# Minibinder changes against a Paenibacillus GTP pyrophosphokinase

The target is GTP pyrophosphokinase from Paenibacillus, possibly just one domain of it.

Target sequence: MATLEKAIKIAVLMHEGQTDKSGRPYILHPLRLMHKATISEDQRIVAVLHDIVENTSYTLNDLKFDGFSDDIISAIDHLTKRENEAYEDYIDRLGQNELAKQVKFLEINDNLRGSSLNSVIDLNSNHIQEYRMAAQRLLG

Starting binder, the first template: MSLREKYRSAVRKMESMSEEERFDELVRLFQEDPMLHNLVSIKFLGEEGDYAEQMRKFLRYAKRKHPEVYRKLAEYYGLN

Modelled complex:
């Protein structure tokens, strides 16, 4: 059975060399989400792996091969927007999975907080409207 | 109360508020639950204008009217 430590190792390896808009290591974003995931170890695993399929060559089949549970794989699948999926449909699908929904709120919160180099108030309007619509559909 | 119940309650309460009343409420929400504050902020500050402009307006207001909380707000939003 895959552990949190294994998930962290995979996340670090797969995101290596990626940077955020500020030029900082991208891995810091999944790690922040993991640290904020306080409900369960499954939540921590999904948080640290939340965008690994979307942003790296790592696949859902790789999750299965590496021994992650069906619940974890399903949550990450729900968090991964599919090609040609309308954003609204993606949010509605994501909302069907409680673990994915929990991690999505952590992601939204992290993206709206400032960083030492960039203020959240400089986010482009497209990201904000997506977050507004997501919050409204998931909470409203 | 769940996050959903808190969000719905806050939104309902704030729909009838003036701009300054909403800003005061956003400060109170931040002190109670920063995630809830964040989600409610994008609802109201992204409603009719550039979110960045509205957030700056809110932060200027908070600095003037709620200086005791403003330091934590600035840290939260990465202004320090």
């Amino acid at each position: 059975m895959a552990t949190l430590e294994k998930a962290i190792k995979i996340a670090v390896l797969m995101h290596e060399g990626q940077t955020d808009k500020s030029g900082r290591p991208y891995i810091l974003h999944p790690l922040r989400l993991m640290h904020k995931a306080t409900i369960s170890e499954d939540q921590r695993i999904v948080a640290v792996l939340h965008d690994i399929v979307e942003n790296t060559s790592y696949t859902l089949n790789d999750l299965k091969f590496d021994g992650f549970s069906d619940d974890i794989i399903s949550a990450i699948d729900h968090l991964t927007k599919r090609e040609n999926e309308a954003y609204e449909d993606y949010i509605d699908r994501l909302g069907q999975n409680e673990l994915a929904k929990q991690v999505k709120f952590l992601e939204i919160n992290d993206n709206l907080r400032g960083s030492s180099l960039n203020s959240v108030i400089d986010l482009n309007s497209n990201h904000i409207q997506e977050y507004r619509m997501a919050a409204q559909r998931l909470l409203g | 109360m769940s996050l959903r119940e808190k969000y719905r309650s806050a939104v309902r309460k704030m729909e009838s508020m003036s701009e300054e009343e909403r800003f005061d409420e956003l400060v109170r929400l931040f002190q109670e639950d920063p995630m809830l504050h964040n989600l409610v902020s994008i609802k109201f500050l992204g409603e009719e204008g550039d979110y960045a402009e509205q957030m700056r307006k809110f932060l200027r207001y908070a600095k003037r009217k709620h200086p005791e909380v403003y330091r934590k707000l600035a840290e939260y939003y990465g202004l320090n």

All structures here are computed, and every outcome is a prediction drawn from them rather than a measurement.

## Y7S

Tyr7, in the binder's first helix, rests against the target's Leu139. With serine there, the design scores far below the template and has no reliable placement on the target. Serine is small and polar, so it probably cannot cover the leucine as a ring does.

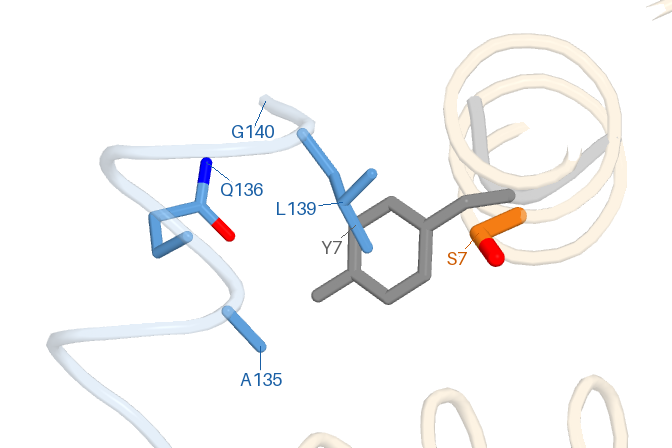
Y7S overlaid on the template's pose near target Gln136, Leu139 and Gly140, with the old side chain gray, the new one orange and target residues blue. The close-ups each come from a single predicted structure, whose polar contacts are dashed; the discussion ignores those that don't recur across predictions.

## E47S/Y51D

Binder Glu47, in helix 3, grazes target Arg132, while Tyr51 in helix 4 lies against target Ile128. The pair scores far below the template, and the binding mode becomes uncertain. Putting a charged aspartate beside a hydrophobic isoleucine is a plausible cause, though losing the acid near Arg132 could also contribute.

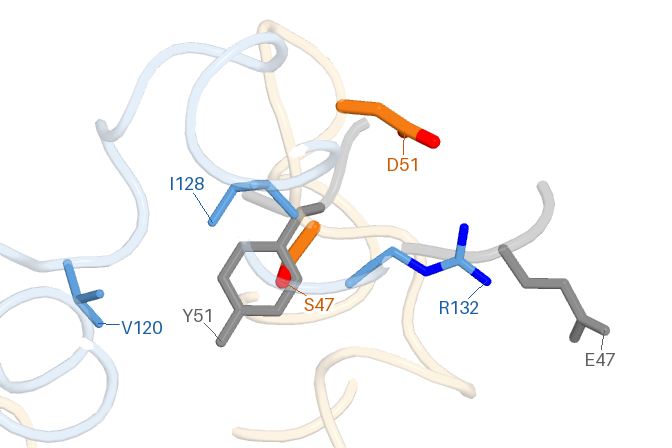
E47S/Y51D overlaid on the template's pose, with target Val120, Ile128 and Arg132.

## A52M/M55V

Ala52 and Met55, both in binder helix 4, only brush the target's Ile121. This design lands far below the template, with no dependable pose. Such light contacts don't explain the drop. Methionine may crowd position 52, or the beta-branched valine may suit the helix poorly.

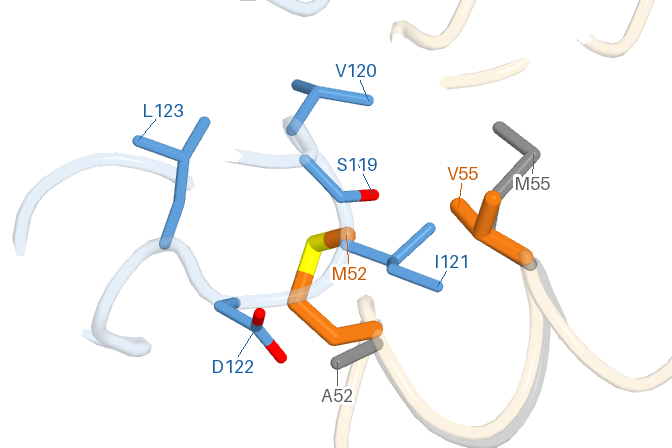
A52M/M55V overlaid on the template's pose beside target Val120, Ile121 and Leu123.

## R8W

Arg8 in binder helix 1 hydrogen-bonds to the backbone of Gly140, the last target residue shown. Tryptophan here scores below the template.

Trp8 leans on Gly140 and bonds to the Leu139 backbone, but binder Leu3 loses target Leu139 and binder Tyr77 loses target Val120. The rigid ring may shift the binder, whereas a flexible arginine can reach backbone oxygens more easily.

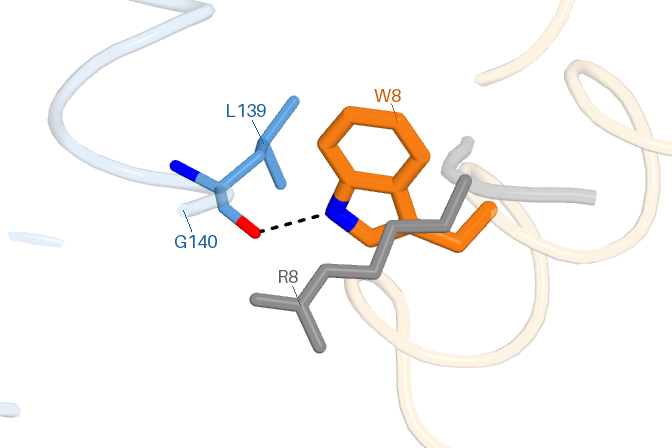
R8W next to target Leu139 and Gly140.

## Y7W/Y51L

These changes replace the binder tyrosines touching target Leu139 and Ile128, respectively. The result scores below the template.

Both new side chains reach more of the target: Trp7 covers Gln136, Leu139 and Gly140, and Leu51 meets Leu123 and Ile128. However, binder Gly46 loses its backbone hydrogen bond to target Gln129, and binder Tyr77 leaves target Val120. Those losses may outweigh the gains, but neither change can be singled out.

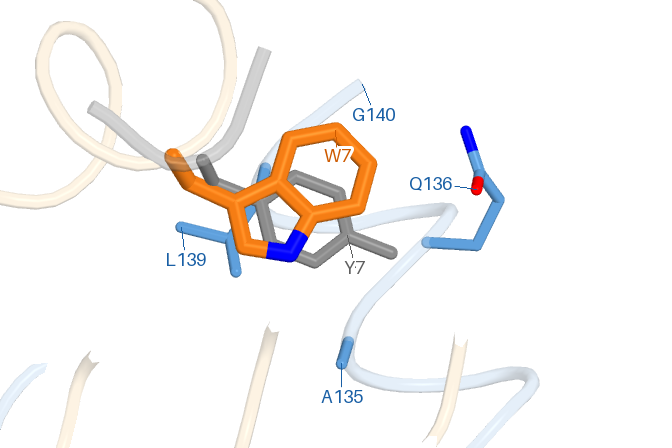
Y7W with target Ala135, Gln136, Leu139 and Gly140.

## Y7F/Y76F

Two binder tyrosines lose their hydroxyls. Tyr7 touches target Leu139. Tyr76, in helix 5, lies against target Arg113, hydrogen-bonds to Asn109 and makes a backbone-to-backbone bond with Gly114. The design scores far below the template.

The phenylalanines keep the Leu139 and Arg113 contacts, but the hydrogen bonds at position 76 disappear. That suggests polar contacts help seat helix 5 in this template, although Y7F may share the cost.

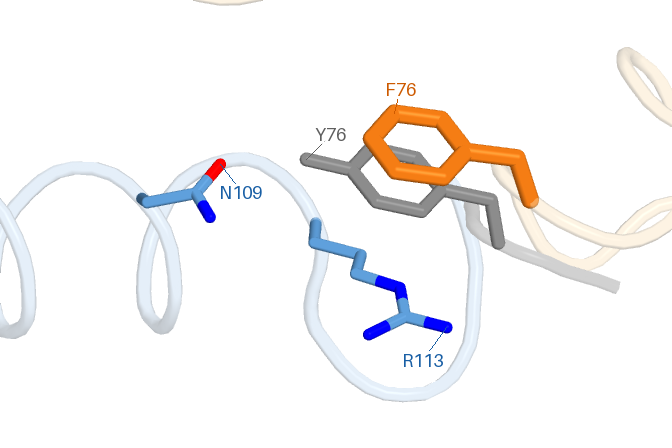
Y76F beside target Asn109 and Arg113.

## G46K/E47M

In binder helix 3, Gly46 makes a backbone hydrogen bond to target Gln129, and Glu47 lightly touches target Arg132. Together the changes score far below the template and leave the placement unresolved. Such a close backbone approach may leave no room for lysine, and the pair also makes the surface near Arg132 more positive.

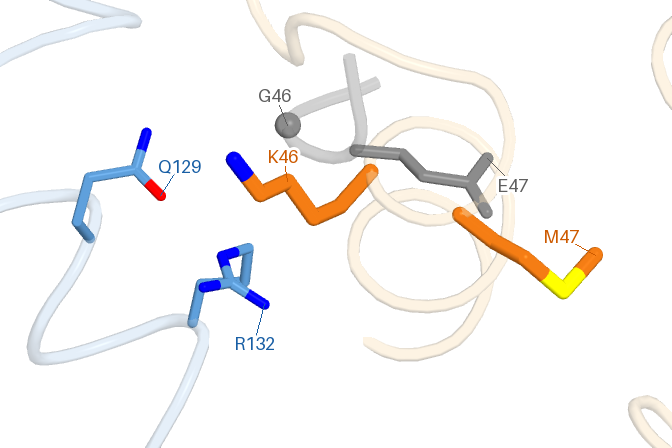
G46K/E47M with target Gln129 and Arg132.

## V27A

Val27 sits in binder helix 2 and has no consistent contact with the target. Alanine scores above the template, so V27A is carried forward.

Ala27 stays off the interface too, but binder Asn38 gains a hydrogen bond to target Asn109. The effect is presumably indirect, perhaps a small adjustment in how the binder's helices sit together.

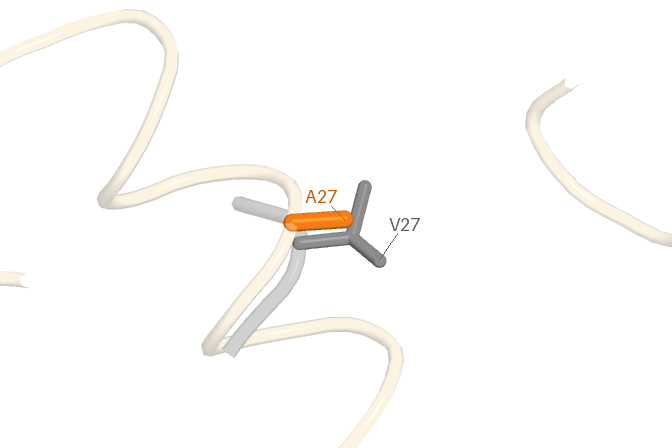
V27A, with no target residue close enough to draw.

## L3I/L39I

Binder Leu3, in helix 1, touches target Phe105 and Leu139, and Leu39 in helix 3 also meets Phe105. The double isoleucine design scores far below the template.

Ile3 keeps only Phe105, Ile39 trades Phe105 for Leu139, and binder Tyr76 loses its bond to target Asn109. Isoleucine branches closer to the backbone than leucine, so shape probably matters here as well as hydrophobicity.

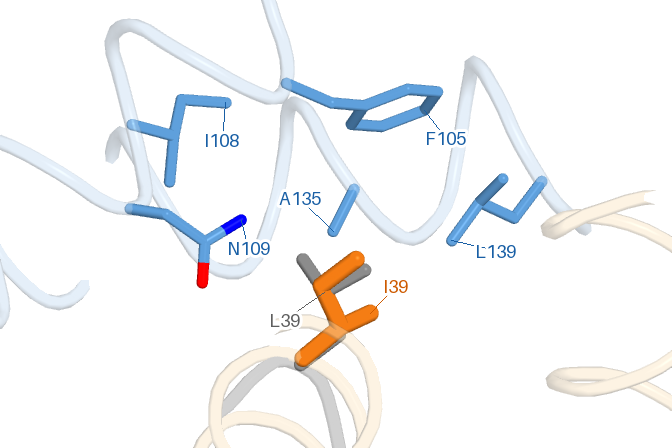
L39I among target Phe105, Ile108, Asn109, Ala135 and Leu139.

## Y51Q/Y77R

Binder Tyr51 rests on target Ile128, while Tyr77 in helix 5 now only skims target Leu112 through Ser115 and Val120. This combination scores below the template.

Gln51 gives up Ile128 for faint contacts, and Arg77 bonds to the target's Leu112 backbone. Binder Asp50 gains a bond to target Asn124, and binder Ala52 and Met55 reach target Leu123, but binder Lys43 loses its backbone bond to target Arg132. The new contacts may not make up for that loss and the uncovered Ile128.

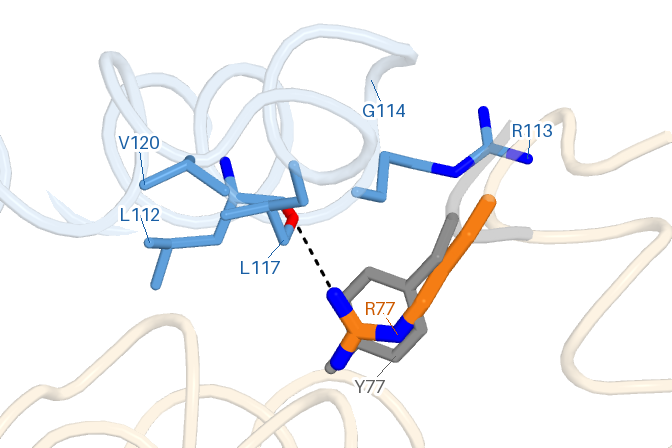
Y77R near target Leu112, Arg113, Leu117 and Val120.

## L3P

Binder Leu3 bridges target Phe105 and Leu139. With proline in its place, the score falls far below the template's.

Pro3 hardly reaches Leu139 and misses Phe105. Binder Met35 also loses Phe105, and binder Tyr76 loses its bond to target Asn109. Proline's short ring likely leaves this hydrophobic cluster incomplete, and may disturb the start of the helix.

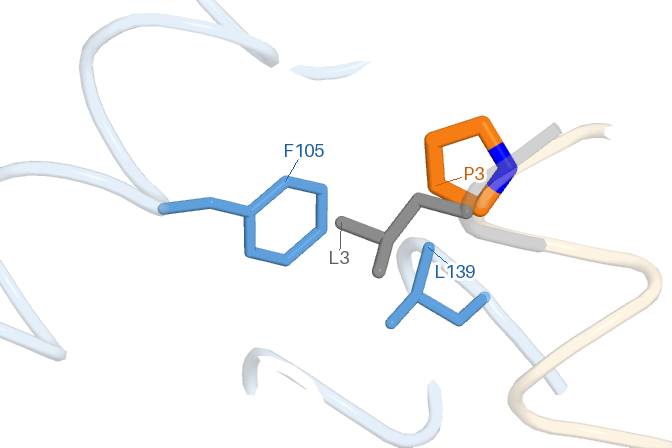
L3P with target Phe105 and Leu139.

## R4F

In this template, Arg4 of binder helix 1 lies along target Leu139. Phenylalanine scores far below it, and the model finds no convincing arrangement of the complex. Arginine offers both a nonpolar stem and a tip that can bond to backbone oxygens, and a rigid ring probably cannot replace that combination.

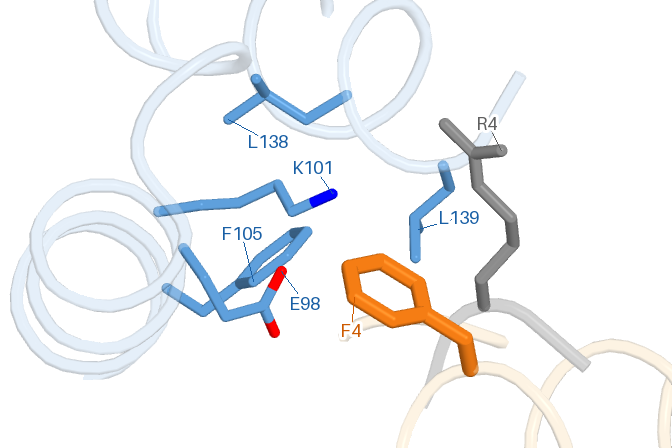
R4F near target Glu98, Lys101, Phe105, Leu138 and Leu139.

## L39F/Y51F

Binder Leu39 contacts target Phe105, and binder Tyr51 contacts target Ile128. With phenylalanine at both, the design scores above the template and replaces it.

Phe39 reaches target Phe105, Ile108, Ala135 and Leu139, while Phe51 touches Leu123 as well as Ile128. Fuller coverage of these hydrophobic patches is the likely benefit, though the credit cannot be divided. Binder Tyr76 loses its bond to target Asn109, so that bond appears dispensable here.

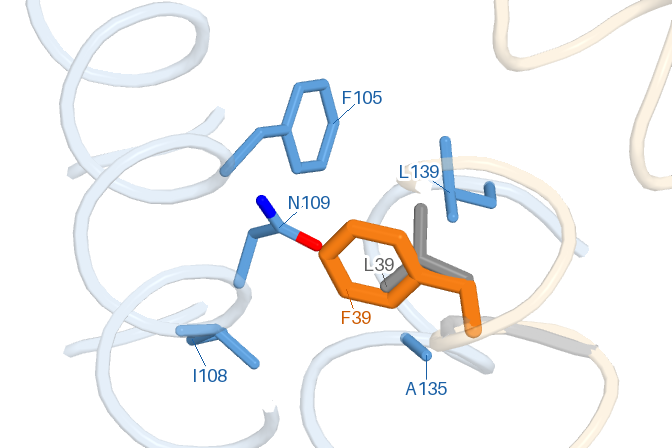
L39F among target Phe105, Ile108, Asn109, Ala135 and Leu139.

## D50N

Asp50, in the binder loop before helix 4, hydrogen-bonds to target Asn124. Asparagine scores about level with the template, which stays in place. Asn50 makes no lasting target contact, suggesting that the bond contributes little, as is common for exposed polar contacts that compete with water.

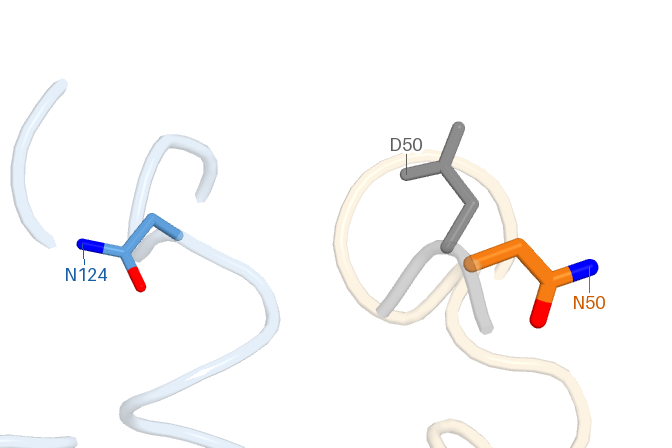
D50N beside target Asn124.

## L3K/L79M

Binder Leu3 touches target Phe105 and Leu139, and Leu79, in the binder's tail, touches target Leu117. The design comes in far below the template.

Both new residues keep those partners, and binder Arg4 gains a bond to the target's Leu138 backbone, so the contacts alone don't explain the result. A charged lysine among hydrophobic side chains may be costly, but L79M is not tested separately.

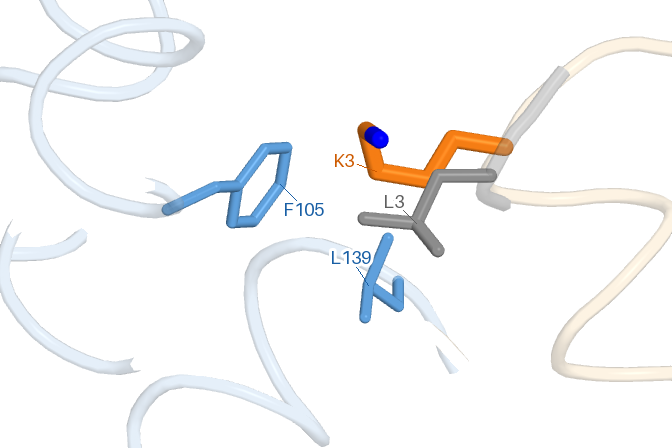
L3K with target Phe105 and Leu139.

## Y7W/M55K

Binder Tyr7 sits against target Leu139, while Met55 in helix 4 now has no regular target contact. This design scores above the template and takes its place.

Trp7 spreads across target Gln136, Leu139 and Gly140, and Lys55 meets target Val120, probably through its nonpolar stem. Y7W made the same contacts in the lower-scoring Y7W/Y51L design, so its value may depend on the partner change or the template. Neither change is isolated.

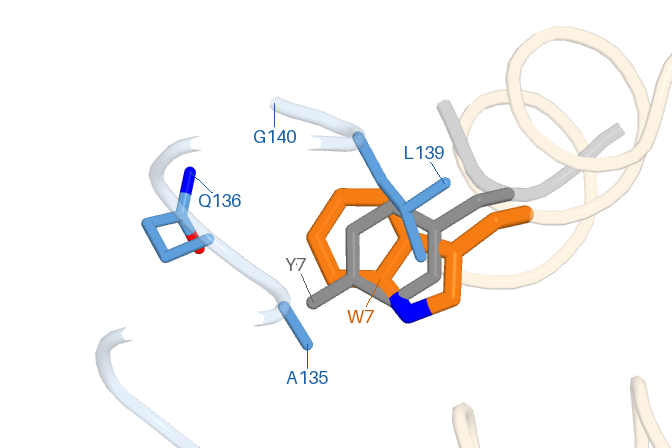
Y7W with target Ala135, Gln136, Leu139 and Gly140.

## What this target wants from a binder

The best design carries Y7W/V27A/L39F/Y51F/M55K. It scores far above the starting binder, with a confidently predicted interface.

Final sequence: MSLREKWRSAVRKMESMSEEERFDELARLFQEDPMLHNFVSIKFLGEEGDFAEQKRKFLRYAKRKHPEVYRKLAEYYGLN

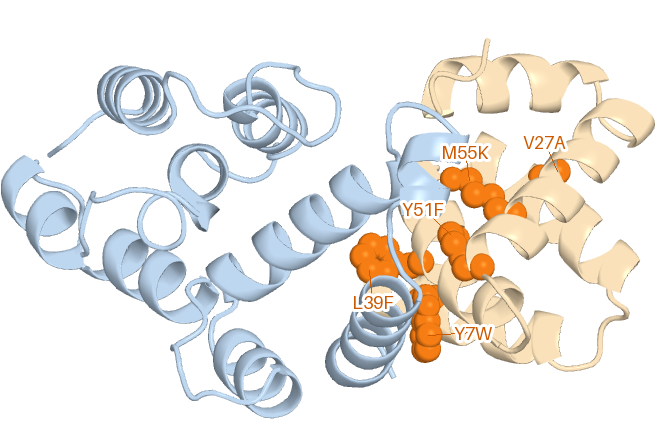
The final complex, with the target pale blue, the binder pale orange and the side chains that differ from the start as orange spheres.

The predictions favor close hydrophobic coverage of target Phe105 and Leu139. On the binder, that means leucine at 3, methionine at 35 and large aromatics at 7 and 39. Arginines at 4 and 8 add hydrogen bonds to the target's terminal backbone.

In binder helix 3, Asn38 bonds to target Asn109, and Ile42 fits against target Leu112, Tyr131 and Arg132. The backbone at 42, 43 and 46 bonds to target Arg132 and Gln129. Positions 35, 38, 42 and 43 were never changed, so their roles rest on contacts alone.

Further along, the favored design puts phenylalanine at 51 against target Ile128, with Ala52, Lys55 and Arg56 covering target Leu117, Val120 and Ile121. Binder Tyr76 and Tyr77 lie against target Arg113. Away from the interface, alanine is preferred to valine at binder position 27.

The predictions argue against proline at 3, serine at 7 and the aromatics tried at 4 and 8. Paired changes also caution, less firmly, against isoleucine at 3 or 39, lysine at 3 or 46, aspartate or glutamine at 51, and phenylalanine at 76.